Interviewer: The target is CDP-paratose 2-epimerase: MCADLVFTDSPSAHGVTRLVARLWIPASLDTVFAFFAEPSNLEQLTPASLRFGIEQPGPLVMAEGLRIRYRLRVHGIPLKWESEIREWDPPNQFVDVQIRGPYRYWHHRHRFTEVDGGTLVVDEVDYAPPGGRLLDRIFIRRDLRRIFSFRMRHLVERFAVHGPRGCSTSPVPPPG

The starting minibinder is: GPMTLDEYRRRNDAITAEFAALDARVRARLRADGIDPDDDDAYIKNAPDEVAEAARLLIRLYRISRQYVKENR

Here is the predicted structure of the unmutated complex.
Amino acid sequence: MCADLVFTDSPSAHGVTRLVARLWIPASLDTVFAFFAEPSNLEQLTPASLRFGIEQPGPLVMAEGLRIRYRLRVHGIPLKWESEIREWDPPNQFVDVQIRGPYRYWHHRHRFTEVDGGTLVVDEVDYAPPGGRLLDRIFIRRDLRRIFSFRMRHLVERFAVHGPRGCSTSPVPPPG
Amino acid sequence: GPMTLDEYRRRNDAITAEFAALDARVRARLRADGIDPDDDDAYIKNAPDEVAEAARLLIRLYRISRQYVKENR
Repeated sequence: MCADLVFTDSPSAHGVTRLVARLWIPASLDTVFAFFAEPSNLEQLTPASLRFGIEQPGPLVMAEGLRIRYRLRVHGIPLKWESEIREWDPPNQFVDVQIRGPYRYWHHRHRFTEVDGGTLVVDEVDYAPPGGRLLDRIFIRRDLRRIFSFRMRHLVERFAVHGPRGCSTSPVPPPG
Repeated sequence: GPMTLDEYRRRNDAITAEFAALDARVRARLRADGIDPDDDDAYIKNAPDEVAEAARLLIRLYRISRQYVKENR
């Protein structure tokens, strides 16, 4: 099993939920990190229905403190989102934190580790949804599961031809 | 003038309180009917009007967020 996507109702002072997505990619650490380090590639990682796009002139260069502004649509509603890159430590990790956007809190850590001739990518998202627990359980968690499942499928498809060994042709996000 | 962070927080919190009140009413009704309110599928099936209300509140939250971000770019 190359992929895993798990939500936990993590105990926190402020109703934070943790989403963890793990994906093994049959490509080198530097190759995989370079893909994530290019902000324009983020558009490929979201479903087309979100109409995700970067709103500032390019090219953007990833670095500690970089602010990135996005547009997207969720359930037909146009949204604006601004994030900041923190803990920039290539090729091992970076964090994107919501500065302005729809969440009460959003902290998304990307970790990259060389494993068995490929790269283990771990997304750890700590978030506090708007509207609290009800919206999370009915709408937001379902939206995030769809978004991250799409992200993982796209990465498998992109790297499967170029990796030293293929993963399953249809990665399934397991419950655990 | 542009929406301030304090005004954004107050509007967001007011709508979040509406969600909390809605959820509390549904949960009380579901428990009285012997339905587990932590079973999301059962919740949605047995509270369709309240789920529709929750969707309208979510739209309001997204619109306020869009306004705040747009005005404070």

All structures and outcomes here come from a prediction model, not from measurement, and real binding may differ.

Do phenylalanines in place of the binder's Asp38 and Leu58 leave binding better or worse?

Designer: Worse, by prediction. A loop loses its negative charge and helix 3 gains a bulky ring, but their effects can't be separated. Neither version has a reliable position on the target, and the start remains the parent sequence.

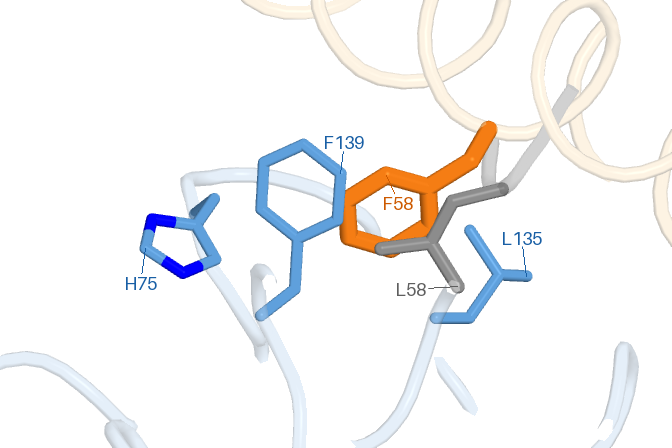
Phenylalanine in place of binder Leu58, with target His75, Leu135 and Phe139; the old side chain is gray, the new one orange and target residues blue. Each close-up shows one of several predicted models, with close polar atoms joined by dashes; the discussion ignores those that don't recur across predictions.

Interviewer: Is valine in place of Ala54, with tyrosine in place of Arg73, bad news for the binder?

Designer: Yes, it's predicted to be. Valine suits helices less well than alanine, which might matter in helix 3, but the tail also loses a positive charge. Placement stays uncertain.

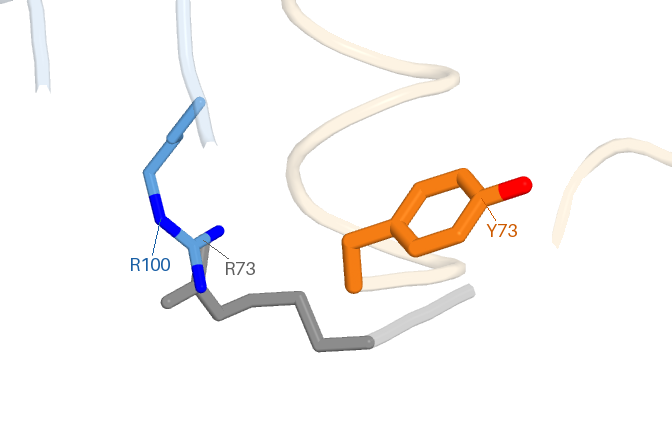
Tyrosine in place of binder Arg73, with target Arg100, the old binder overlaid on the new pose.

Interviewer: Would the binder do better or worse with phenylalanine in place of Tyr62?

Designer: Worse, the model suggests. This helix 3 edit removes only a hydroxyl, so that group may be useful, though no dependable contacts show how.

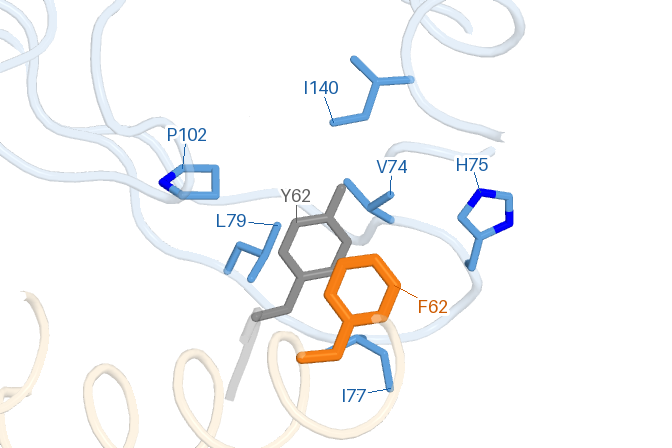
Phenylalanine in place of binder Tyr62, with target Val74, Ile77, Leu79 and Pro102.

Interviewer: Compared with the parent sequence, do isoleucines in place of Thr16 and Val69 improve binding?

Designer: No, predicted binding declines. Helices 1 and 3 both gain hydrophobic bulk, and without a credible complex I can't blame either edit.

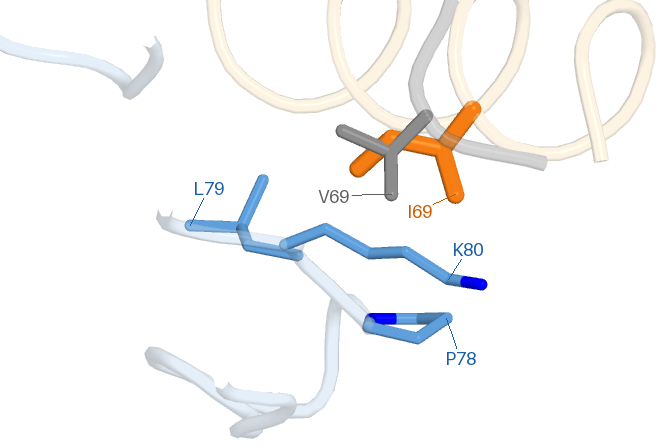
Isoleucine in place of binder Val69, with target Pro78, Leu79 and Lys80, the old binder overlaid on the new pose.

Interviewer: Is binding better with tyrosine in place of the binder's Phe19, or not?

Designer: No, it's computed to be worse. The helix 1 ring becomes longer and more polar. That may be unwelcome here, though its partners are uncertain.

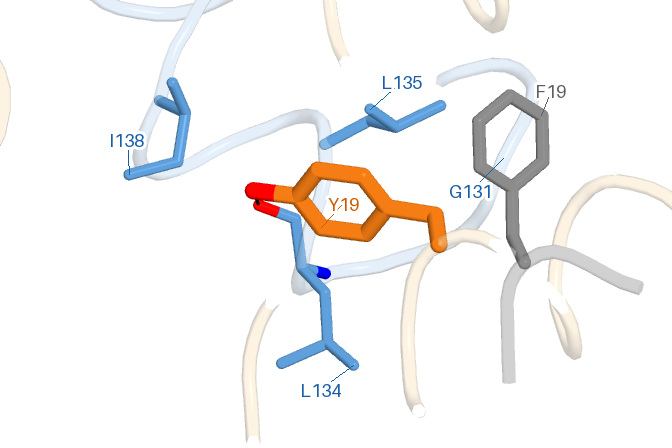
Tyrosine in place of binder Phe19, with target Gly131, Leu134, Leu135 and Ile138.

Interviewer: Tell me whether serine in place of Asp13, with phenylalanine in place of Tyr62, leaves the binder better or worse.

Designer: Worse, in the model. The Tyr62 edit already loses alone, so this mutant says little about removing the charge from helix 1.

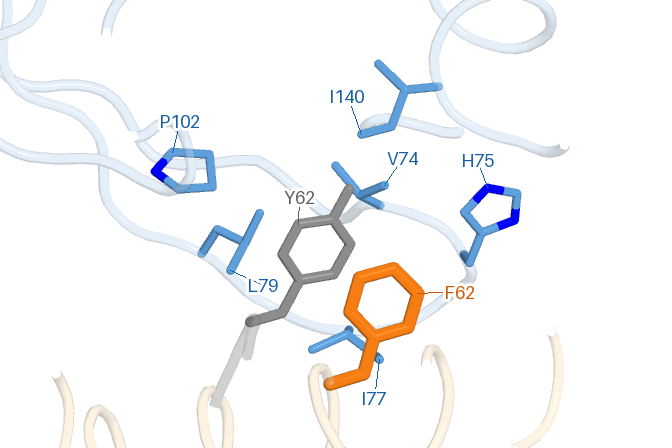
Phenylalanine in place of binder Tyr62, with target Val74, Ile77, Leu79 and Pro102.

Interviewer: Is serine in place of the binder's Thr16 bad news?

Designer: Yes, weaker binding is expected. Serine keeps the hydroxyl on helix 1 but drops a methyl group. No trustworthy contacts explain the loss.

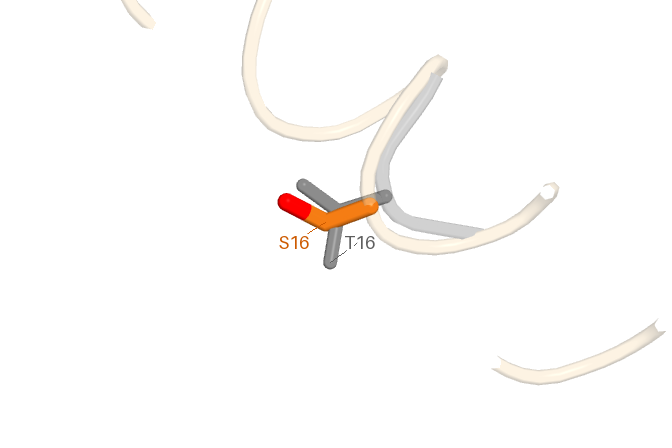
Serine in place of binder Thr16, the old binder overlaid on the new pose, with no target residue near enough to draw.

Interviewer: Would the binder fare better or worse with tryptophan in place of Leu22 and tyrosine in place of Ala54?

Designer: Worse, by prediction. Large rings on helices 1 and 3 might crowd the binder's own fold, but that is conjecture, and docking remains unsettled.

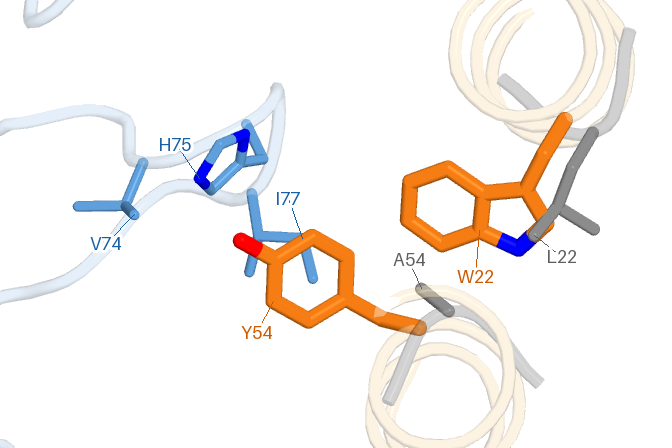
Tryptophan and tyrosine in place of binder Leu22 and Ala54, with target Val74, His75 and Ile77, the old binder overlaid on the new pose.

Interviewer: Does alanine in place of Arg66 improve on the parent sequence?

Designer: No, modelled binding declines. Simply trimming this long, positive side chain from helix 3 doesn't give the binder a definite position.

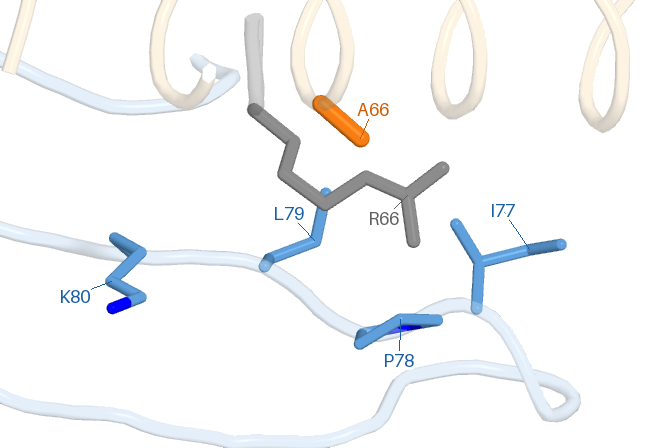
Alanine in place of binder Arg66, with target Ile77, Pro78, Leu79 and Lys80.

Interviewer: Is binding better with glutamate in place of the binder's Thr16, or not?

Designer: No, it's predicted to be worse. A longer, charged side chain loses as the smaller serine does, so threonine's shape may suit this helix 1 site. The contacts are too uncertain to tell.

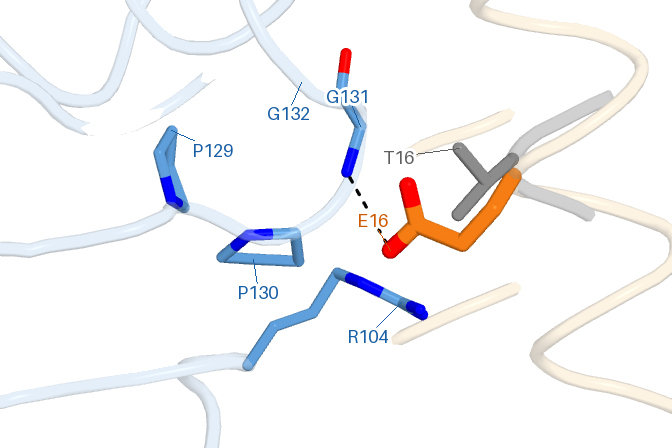
Glutamate in place of binder Thr16, with target Arg104, Pro130 and Gly131.

Interviewer: Tell me whether tyrosine in place of Asn12, with glutamine in place of Asn72, leaves the binder better or worse.

Designer: Worse, as computed. Helix 1 trades a small amide for a ring, and helix 3 gets a longer amide. With placement unresolved, the cause is unclear.

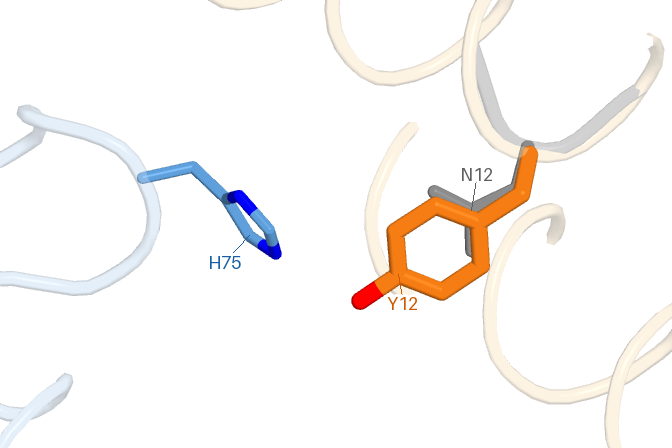
Tyrosine in place of binder Asn12, with target His75, the old binder overlaid on the new pose.

Interviewer: Is tyrosine in place of the binder's Arg66 bad news?

Designer: No, it's very good news: predicted binding is far better. The binder now takes a definite position, with Tyr66 on helix 3 lying against the target's strand residues Pro78, Leu79 and Lys80. Since alanine here loses, the gain probably needs more than removal of the charge. A broad ring can cover proline, leucine and the hydrocarbon stem of lysine. This mutant becomes the parent sequence.

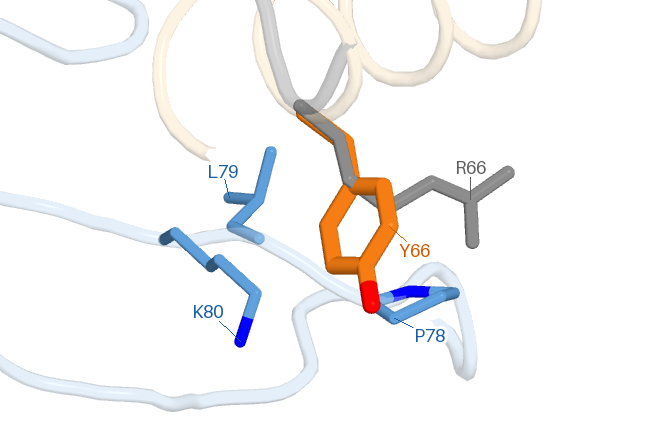
Tyrosine in place of binder Arg66, with target Pro78, Leu79 and Lys80.

Interviewer: Would the binder do better or worse with glutamate in place of Arg73?

Designer: Neither; expected binding is similar. The binder's Arg73 sits near the target's positive Arg69. Glutamate instead rests against the target's Lys80 and forms a salt bridge, but approaches the target's negative Glu55. These effects may cancel, or an exposed tail may matter little. The edit isn't kept.

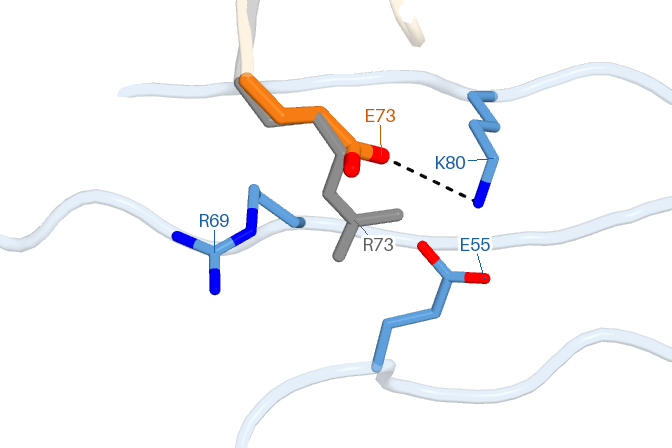
Glutamate in place of binder Arg73, with target Glu55, Arg69 and Lys80.

Interviewer: Compared with the parent sequence, does alanine in place of Ile59 improve binding?

Designer: No, predicted binding is on a par. Either side chain on helix 3 meets the target's Ile77, so the extra bulk seems dispensable. The binder's Thr16 also gains a hydrogen bond to the target's Arg104, without evident benefit. The parent sequence stays.

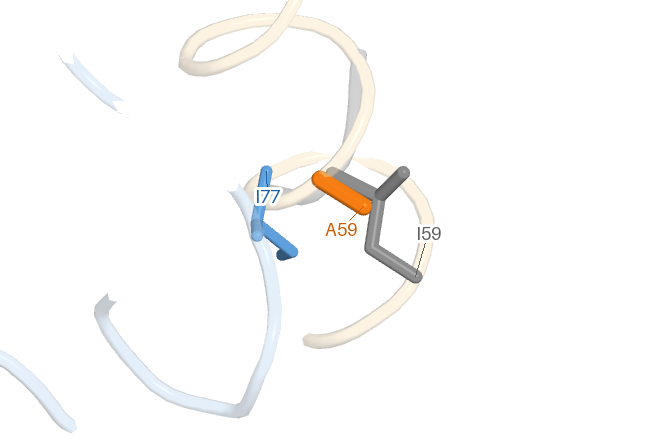
Alanine in place of binder Ile59, with target Ile77.

Interviewer: Is the binder better with valine in place of Phe19 and alanine in place of Ile59, or not?

Designer: Yes, far better, by prediction. On helix 1, Phe19 contacts the target's Gly131, Leu134 and Leu135; valine keeps just the leucines. Ala59 now only grazes the target's Ile77. Elsewhere, the binder's Val51 and Leu58 gain contact with the target's Phe139 and Ile140, respectively. The binder's Thr16 loses its hydrogen bond to the target's Gly131 backbone, and the binder's Arg27 is no longer near the target's Arg133.

Alanine alone changes little, which points to valine, though it may need the pairing. A smaller side chain plausibly lets the binder settle more snugly around the target's hydrophobic helix. Both edits are kept.

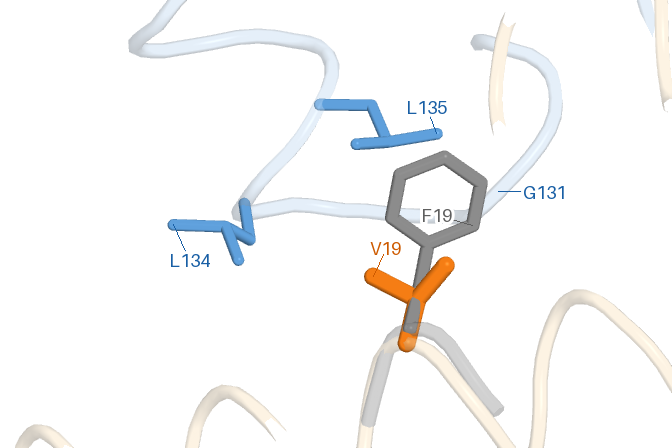
Valine in place of binder Phe19, with target Gly131, Leu134 and Leu135.

Interviewer: Which mutant ranks best overall?

Designer: The one with valine in place of Phe19, alanine in place of Ile59 and tyrosine in place of Arg66, predicted to bind far better than the start: GPMTLDEYRRRNDAITAEVAALDARVRARLRADGIDPDDDDAYIKNAPDEVAEAARLLARLYRISYQYVKENR

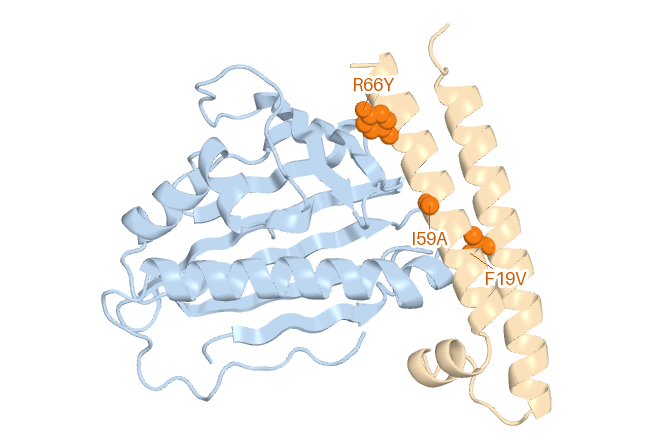
The whole final complex, target pale blue and binder pale orange, with side chains that differ from the start as orange spheres.

Interviewer: What does this target want from a binder?

Designer: The predictions favor covering two hydrophobic patches. The target's strand surface from Val74 to Lys80 takes aromatic rings, the binder's Tyr62 and Tyr66. The target's helical Leu134, Leu135, Ile138, Phe139 and Ile140 take mostly aliphatic side chains: a compact valine at binder position 19, plus Ile44, Val51, Ala54, Ala55 and Leu58.

Polar contacts surround these patches in the confidently modelled final interface. The binder's Asn12 and Asp13 engage the target's Arg104, while its Asp38 and Asp40 pair with target Arg137, and its Asp41 with target Arg142, although no mutant isolates their contributions.

On the binder, the predictions favor keeping Thr16 and the hydroxyl of Tyr62, and avoiding large rings at 19 and arginine or alanine at 66. There is more freedom at 59, where alanine suffices, and at 73, where either charge is tolerated.